# Shaping a nanobody against a DUF2794 protein

The target was a DUF2794 domain-containing protein from Alphaproteobacteria. Its site combined a largely nonpolar helix face with a neighboring strand.

Target sequence: MSHMNVTRKQTKAFYFSRAELSVILSAYATRVANSDWRDYALDHIANCAIFSIFRHTHEQPLFTIEKHRQKGKDKALFMLRDRQKILFKGTKLSDLISYLHRLPRLVK

Starting nanobody: QVQLQESGGGLVQAGGSLRLSCVASGRTEMKHFSVWFRQAPGKERKFVAAIFISESSQAESVKGRFTISRDNAKNTVHLQMNSLKPEDTAVYYCHSEMPKTTTKYWGKGTQVTVSS

Modelled complex:
Amino acid sequence: MSHMNVTRKQTKAFYFSRAELSVILSAYATRVANSDWRDYALDHIANCAIFSIFRHTHEQPLFTIEKHRQKGKDKALFMLRDRQKILFKGTKLSDLISYLHRLPRLVK
Amino acid sequence: QVQLQESGGGLVQAGGSLRLSCVASGRTEMKHFSVWFRQAPGKERKFVAAIFISESSQAESVKGRFTISRDNAKNTVHLQMNSLKPEDTAVYYCHSEMPKTTTKYWGKGTQVTVSS
């Protein structure tokens, strides 16, 4: 809820839009039934929104999709990470989702 | 505990329509993320449609024919299936989840059979 209260001068939580979450959740859902994507989490922190994809709830995420506020820019930066590194970085969520769909399936 | 119950399946001729319902019982909340999946005999379970709050999406194979919707007052999610085809024949499962919670909710499924 970043419907902006101009009176908030502090660093505030950053959010996926409803449309962005719908796209992300739809991509997640396509693999829930037949792959290693079994759980997700949402986190909204200062200047970053994070969608985490898990194989098992108690483990480190397999992937995170991150939306970063860019200081002095009008477009957010989207990042896809695995446990080791940044796999994708760009300003269009649709490009990140396309990249994510091309990743190989690791579990039946 | 938490239960999801699908209903509205049945036998229908190609070109027909069905409306599936998924009702949560107990303290289950379906206000966030709900999904319909389907599984044809001998096939993997596949995504059909999802709804997050008020935003919906559908698999390409059902786009324009199926509509997912939510009735929060009745704690119910629906799948309106129009222009049904024989390839839509499957058991349809309702799924609901909250972000990183201990419980994932699945229904027992409802059979949809589309005859030619």

Numbering runs sequentially along each chain, without an antibody scheme. At the start, the nanobody's CDR2 loop covered the target helix from Arg18 to Ser26, CDR1 and the framework followed it to Ala33, and CDR3 met the target strand around Asp39 and Tyr40.

All structures and effects on binding were computed, not measured. A script made each mutant from the best design so far, called the parent.

## 1. Ser56→Pro + Glu97→Gln + Lys100→Gly + Lys104→Gln

In CDR2, Ser56 grazed the target's Ser22. In CDR3, Glu97 hydrogen-bonded to target Tyr28 but lay near the negative Asp39, with which Lys104 formed a salt bridge. Lys100 paired backbones with target Tyr40.

Predicted affinity was higher, and this mutant became the parent. Gln97 hydrogen-bonded to both Tyr28 and Asp39, Gln104 bonded to the backbone of target Arg38, and Thr102 reached target Thr57. Pro56 and Gly100 made little contact. Relieving charge repulsion plausibly helped, though no substitution was tested alone.

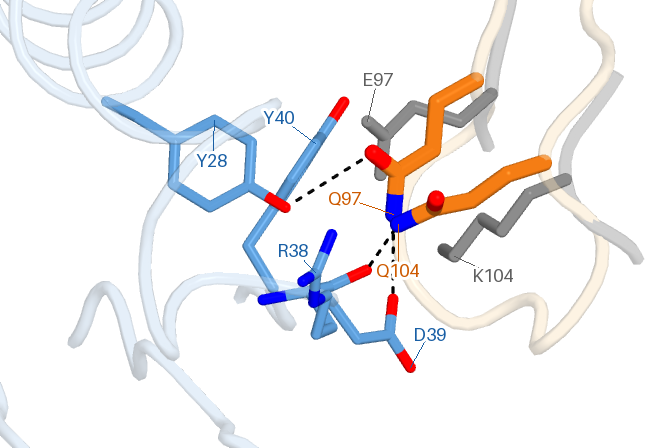
Glu97→Gln and Lys104→Gln, with old side chains in gray, new ones in orange, and target Tyr28, Arg38, Asp39 and Tyr40 in blue. Only one of the repeated predictions is pictured each time, with dashes for its possible hydrogen bonds; some don't hold up in repeat predictions, and the text doesn't count them.

## 2. Gln104→Trp

The new glutamine in CDR3 held the target's Arg38 backbone through a hydrogen bond.

Tryptophan was far inferior by the score and was dropped. The nanobody could no longer be placed reliably, so the cause is uncertain, but a bulky indole may not fit where a slender amide did.

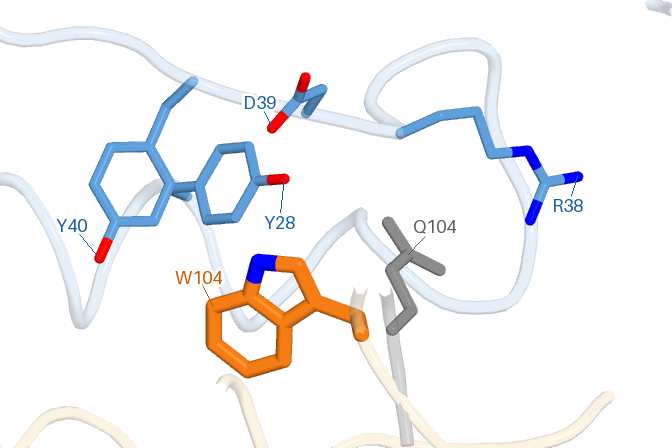
Gln104→Trp, laid onto the parent's pose, near target Tyr28, Arg38 and Asp39.

## 3. Thr102→Gly

Thr102, in CDR3, rested against the target's Thr57.

Removing its side chain was predicted to be beneficial, and the substitution was kept. The Gly102 backbone hydrogen-bonded to target Asp39 and Thr57. Gly100 also bonded to Asp39, Gln97 to the target's Arg38 backbone, and His95 met target Val32. Glycine's small size and flexibility probably let the loop settle closer.

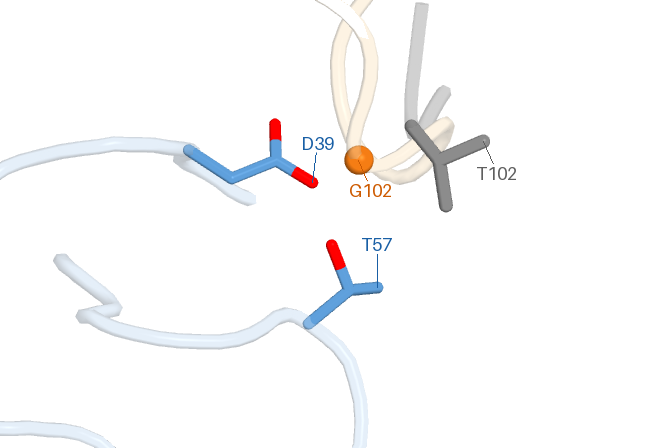
Thr102→Gly beside target Asp39 and Thr57.

## 4. Phe33→Leu + Phe52→Leu + Glu55→Leu

Phe33 of CDR1 lay against target Leu25, Tyr28 and Tyr40. In CDR2, Phe52 touched target Leu21 and Leu25, and Glu55 touched Arg18 and Ser22.

The triple mutant had much higher predicted affinity and took over as parent. Leu33 kept both tyrosines, Leu52 added Tyr40, and Leu55 added Leu21, although a few hydrogen bonds elsewhere disappeared. The leucines may together fit this nonpolar surface more snugly, but their contributions cannot be separated.

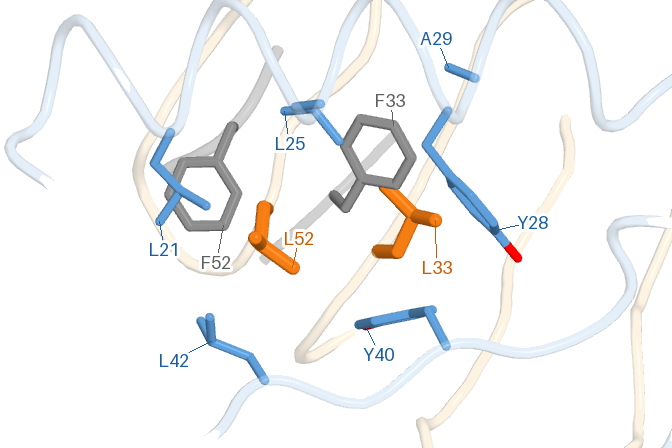
Phe33→Leu and Phe52→Leu among target Leu21, Leu25, Tyr28 and Tyr40.

## 5. Ala50→Gly

Ala50, in CDR2, sat against the target's Leu25.

The substitution was predicted to be neutral, so the parent stayed. Gly50 nearly lost that contact, while the binder's His32 gained a hydrogen bond and packing with target Tyr40. Either the methyl group mattered little or its loss was offset.

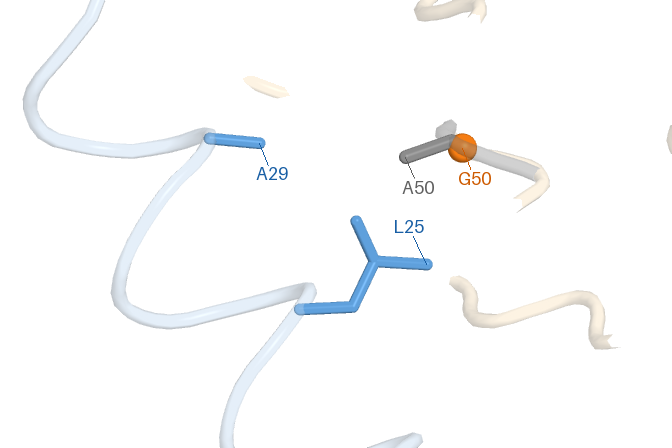
Ala50→Gly near target Leu25 and Ala29.

## 6. Leu55→Ile

Leu55 of CDR2 covered Arg18, Leu21 and Ser22 on the target helix.

Its isomer was superior by the score and was carried forward. Ile55 touched the same residues, and the backbone of neighboring Ser54 gained a hydrogen bond to target Arg18. Branching closer to the backbone may have steadied the loop.

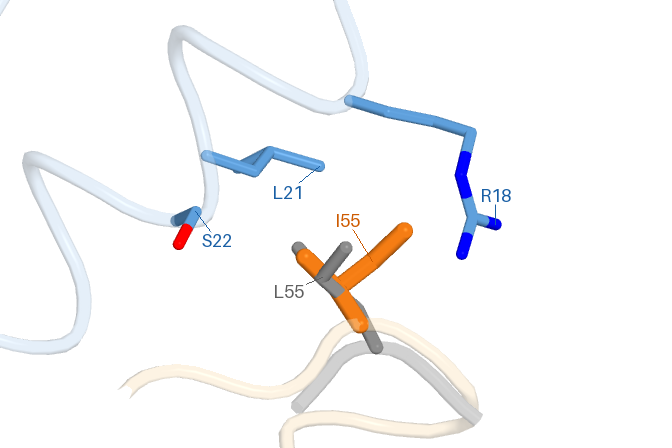
Leu55→Ile with target Arg18, Leu21 and Ser22.

## 7. Ser54→Asp + His95→Pro + Gly102→Ala

The backbone of Ser54, in CDR2, bonded to target Arg18. In CDR3, His95 touched target Val32, and the Gly102 backbone bonded to target Asp39 and Thr57.

Predicted affinity was much lower, and the parent stood. Asp54 gained a salt bridge to Arg18, but Pro95 left Val32, Ala102 lost the glycine's bonds, and Gln104 released target Arg38. Disturbing CDR3 probably outweighed the new charge pair.

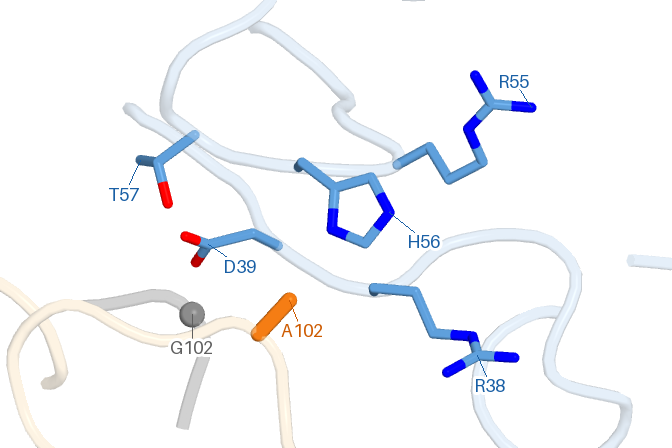
Gly102→Ala near target Arg38, Asp39 and Thr57.

## 8. Ala50→Phe + Ser54→Met + Pro56→Gln + Met98→Leu

In CDR2, Ala50 touched target Leu25, while the backbones of Ser54 and Pro56 bonded to target Arg18 and Ser22, respectively. Met98 of CDR3 only brushed target Asp39.

This set was predicted to be deleterious and was not kept. Phe50 reached more of the helix, but Leu52 lost target Tyr40 and Ser57 lost its hydrogen bonds to Ser22. The large ring may have nudged CDR2 out of place.

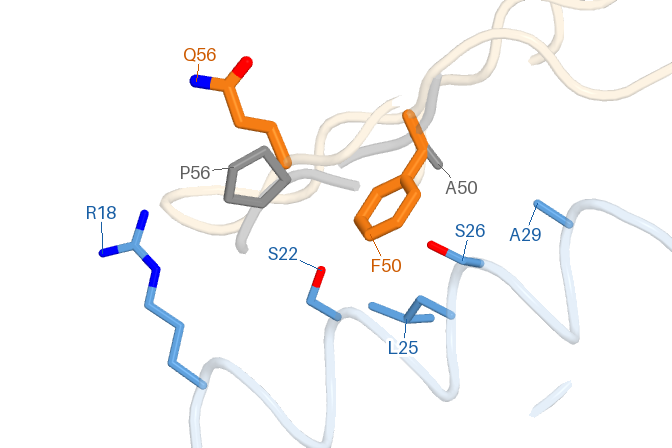
Ala50→Phe and Pro56→Gln alongside target Ser22, Leu25 and Ser26.

## 9. Thr101→Ser

Thr101, in CDR3, hydrogen-bonded to target Asp39 through its backbone.

Predicted affinity was essentially unchanged, and threonine stayed. Ser101 made the same bond, suggesting that the methyl group contributed little. Nearby, Gln97 traded packing on target Tyr28 for a bond to the Arg38 backbone.

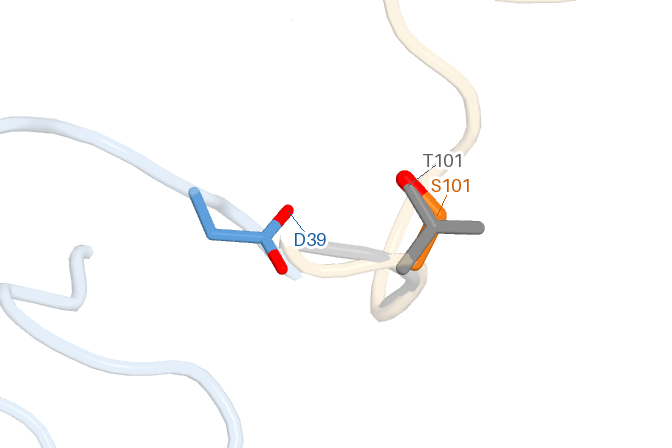
Thr101→Ser beside target Asp39.

## 10. Leu52→Pro + Ile55→Phe + Ser57→Val + Gly100→Tyr

In CDR2, Leu52 bridged target Leu25 and Tyr40, Ile55 covered the helix around Leu21, and Ser57 hydrogen-bonded to Ser22. In CDR3, the Gly100 backbone bonded to target Asp39.

By the score, the mutant was far inferior, and it was discarded. No dependable arrangement of the complex emerged. Proline might distort CDR2, and valine lacks serine's hydroxyl, but either new ring could also be responsible.

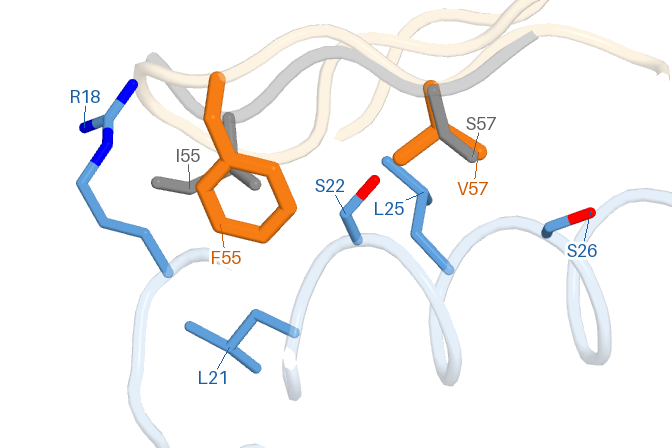
Ile55→Phe and Ser57→Val, laid onto the parent's pose, near target Arg18, Leu21, Ser22 and Leu25.

## 11. Leu52→Val + Pro56→Glu + Gly100→Leu

Leu52 of CDR2 contacted target Leu25 and Tyr40. Pro56 in the same loop and Gly100 in CDR3 used their backbones to bond to target Ser22 and Asp39, respectively.

The combination was predicted to be strongly deleterious, leaving the parent in place. Leu100 added contacts with target Tyr40, Ala41 and Phe54. However, Val52 fell short of Tyr40, Glu56 only skimmed Ser22, and the binder's Ala50 and Ser57 came off Leu25. Looser helix packing is a likely cause.

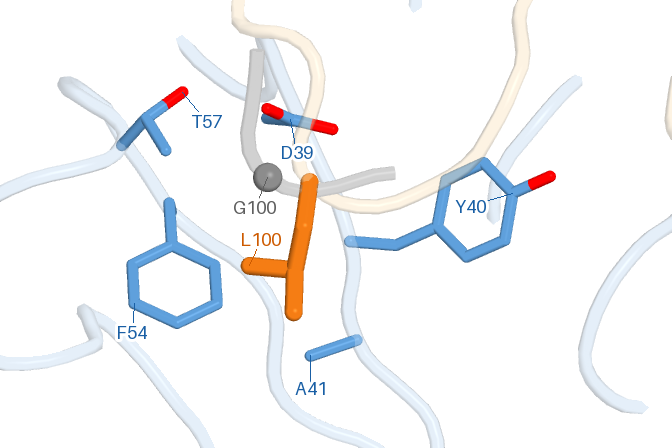
Gly100→Leu among target Asp39, Tyr40, Ala41 and Phe54.

## 12. Ala50→Ile + Leu52→Met + Pro99→Phe

Ala50 and Leu52 of CDR2 shared target Leu25, while Leu52 and CDR3's Pro99 shared target Tyr40.

With these substitutions, predicted affinity was far lower, and none was retained. Each new residue kept its predecessor's partners, with Ile50 adding target Ala29 and Phe99 adding Ala41. Yet the binder's Val35 lost Ala29, and Ile55 and Ser57 shifted along the helix. Crowding is possible, though the contacts do not clearly explain so large a drop.

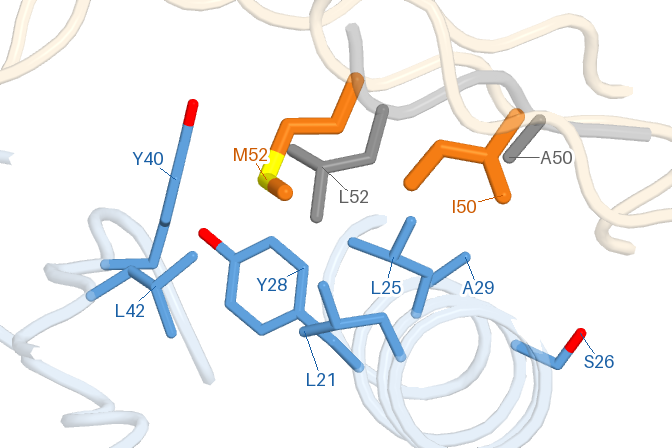
Leu52→Met and Ala50→Ile near target Leu25, Ala29 and Tyr40.

## 13. Gln104→Trp

This CDR3 substitution returned in a parent that had since changed in all three loops. Gln104 still bonded to the target's Arg38 backbone.

Again it was predicted to be strongly deleterious and was rejected, with no trustworthy placement on the target. The same result in two backgrounds suggests a local problem, whether the added bulk or the missing amide.

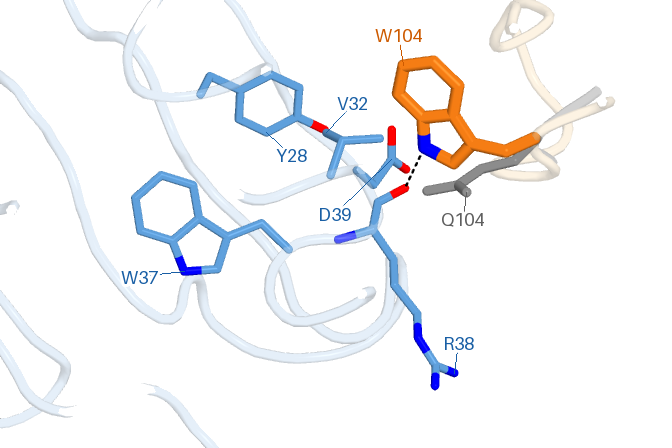
Gln104→Trp with target Val32, Trp37, Arg38 and Asp39.

## 14. Ser54→Asn + Ile55→Leu + Pro56→Leu

In CDR2, Ile55 lay against target Arg18, Leu21 and Ser22, flanked by backbone bonds from Ser54 to Arg18 and from Pro56 to Ser22.

The mutant proved far inferior by the score and was set aside. All those interactions survived, and framework Phe37 even gained target Ala29, so the contacts do not explain the result. Leucine had already been less favorable at position 55, and losing proline may have loosened the loop.

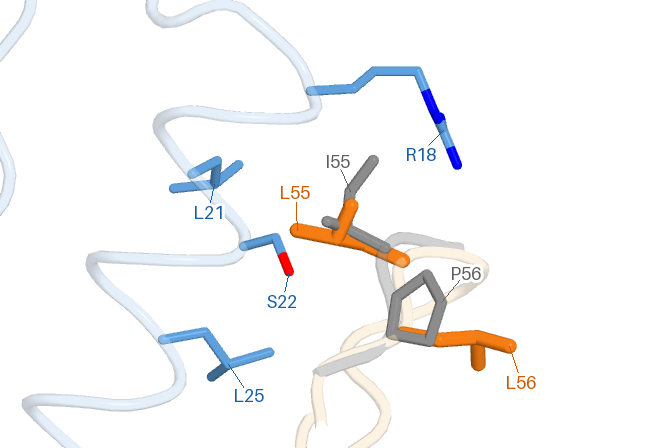
Ile55→Leu and Pro56→Leu beside target Arg18, Leu21 and Ser22.

## 15. His32→Lys + Leu52→Tyr + Gly100→Asp + Thr101→Ile

His32 of CDR1 and Leu52 of CDR2 both touched target Tyr40. In CDR3, the Gly100 and Thr101 backbones bonded to target Asp39.

Predicted affinity was lower, so the parent remained. The nanobody shifted, with Lys32 forming a salt bridge to target Asp43 and Tyr52 meeting target Leu42 and His44. Asp100 and Ile101 lost the bonds to Asp39. Repulsion between the aspartates may have encouraged the move.

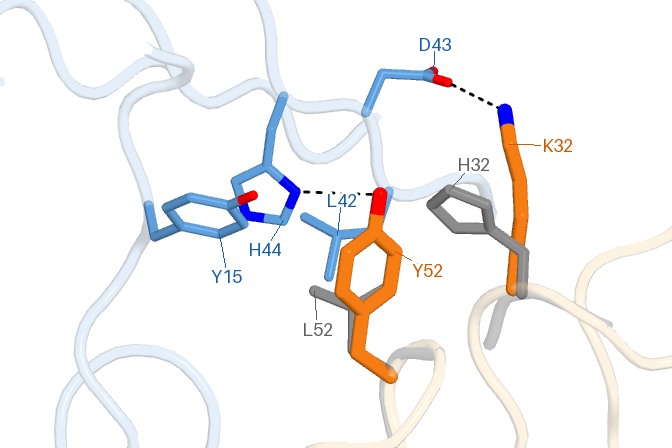
Leu52→Tyr and His32→Lys, with the parent laid onto the new pose, near target Leu42, Asp43 and His44.

## 16. Gln97→Arg + Pro99→Ile + Gly100→Arg

Within CDR3, Gln97 hydrogen-bonded to target Tyr28, Pro99 leaned on Tyr40, and the Gly100 backbone bonded to Asp39.

These changes were predicted to be highly deleterious and went no further. The modelled complex was too uncertain to interpret. Although arginine could complement Asp39 in charge, long side chains may not fit this close approach.

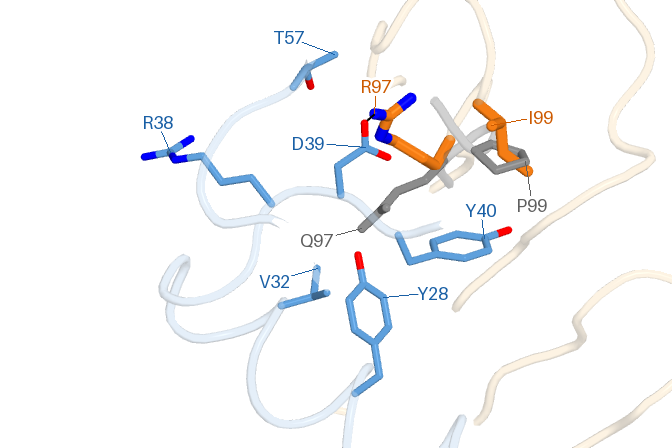
Gln97→Arg and Pro99→Ile near target Tyr28, Asp39 and Tyr40.

## 17. Pro56→Leu + Ser57→Arg + Pro99→Leu

Pro56 and Ser57 of CDR2 both hydrogen-bonded to target Ser22, and Pro99 of CDR3 touched target Tyr40.

Much lower predicted affinity ruled this mutant out, and its position on the target was unresolved. Replacing the prolines may have relaxed both loops, while arginine may have been too large for serine's place against the helix.

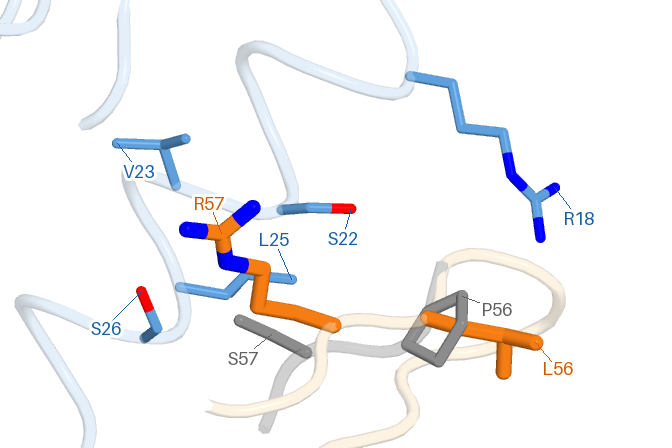
Ser57→Arg and Pro56→Leu near target Ser22, Leu25 and Ser26.

## 18. Leu33→Tyr + Leu52→Ile + Ser54→Ile + Thr101→Ser

Leu33 of CDR1 and Leu52 of CDR2 converged on target Tyr40. The backbones of Ser54 in CDR2 and Thr101 in CDR3 bonded to target Arg18 and Asp39, respectively.

The result was far inferior by the score and was not adopted. Neither Tyr33 nor Ile52 reached Tyr40, and Ile54 touched Arg18 without the hydrogen bond. Ser101 kept its bond and had been neutral alone, which points toward the other substitutions.

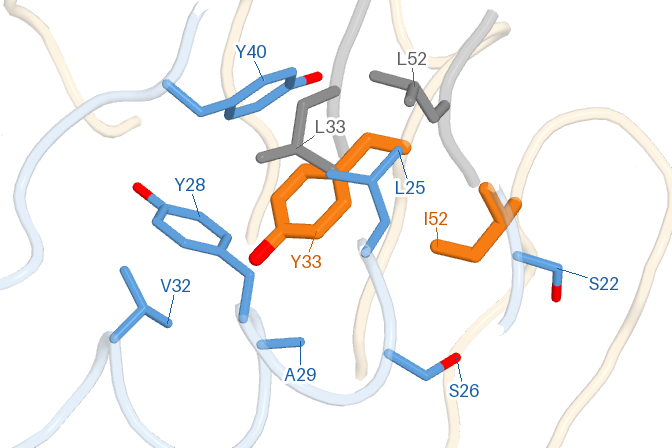
Leu33→Tyr and Leu52→Ile among target Leu25, Tyr28, Ala29 and Tyr40.

## What this target wants from a binder

The best design was mutant 6, with much higher predicted affinity than the start and a confidently modelled interface. It carried Phe33→Leu + Phe52→Leu + Glu55→Ile + Ser56→Pro + Glu97→Gln + Lys100→Gly + Thr102→Gly + Lys104→Gln.

Final nanobody: QVQLQESGGGLVQAGGSLRLSCVASGRTEMKHLSVWFRQAPGKERKFVAAILISIPSQAESVKGRFTISRDNAKNTVHLQMNSLKPEDTAVYYCHSQMPGTGTQYWGKGTQVTVSS

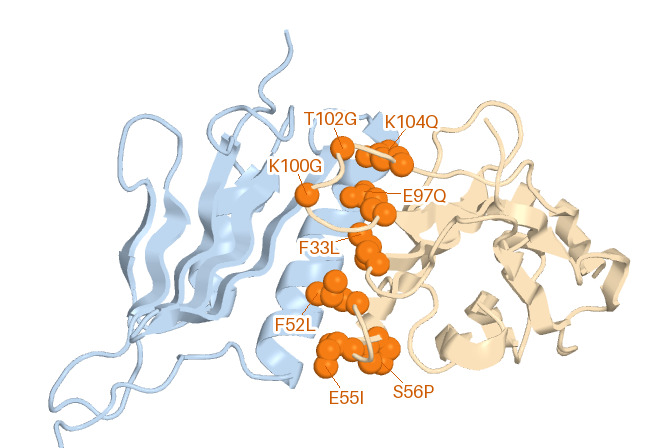
The final complex, with the target in pale blue, the binder in pale orange, and side chains that differ from the start as orange spheres.

On the target's Leu21, Leu25, Tyr28 and Tyr40, the predictions favored medium-sized aliphatic side chains: leucine at binder positions 33 and 52, and isoleucine at 55. The binder's Pro56 and small, polar Ser57 hydrogen-bonded to target Ser22, while His32 and Pro99 helped surround Tyr40. Its Val35, Phe37, Arg45 and Phe47 covered the far end of the helix, though they were never varied.

Along the target's Arg38 and Asp39, the predictions favored a compact, uncharged stretch of CDR3. Glutamines at 97 and 104 supplied side-chain hydrogen bonds, and glycines at 100 and 102 bonded through the backbone. Trimming a methyl group at 50 or 101 made little difference.

The clearest thing to avoid was tryptophan at binder position 104. Mutants that enlarged 50, 57 or 100, or replaced Leu52, Ser54, Pro56 or Pro99, were also disfavored, although those changes always came in groups. New salt bridges and extra packing did not raise predicted affinity when the existing fit to the helix or strand was disrupted.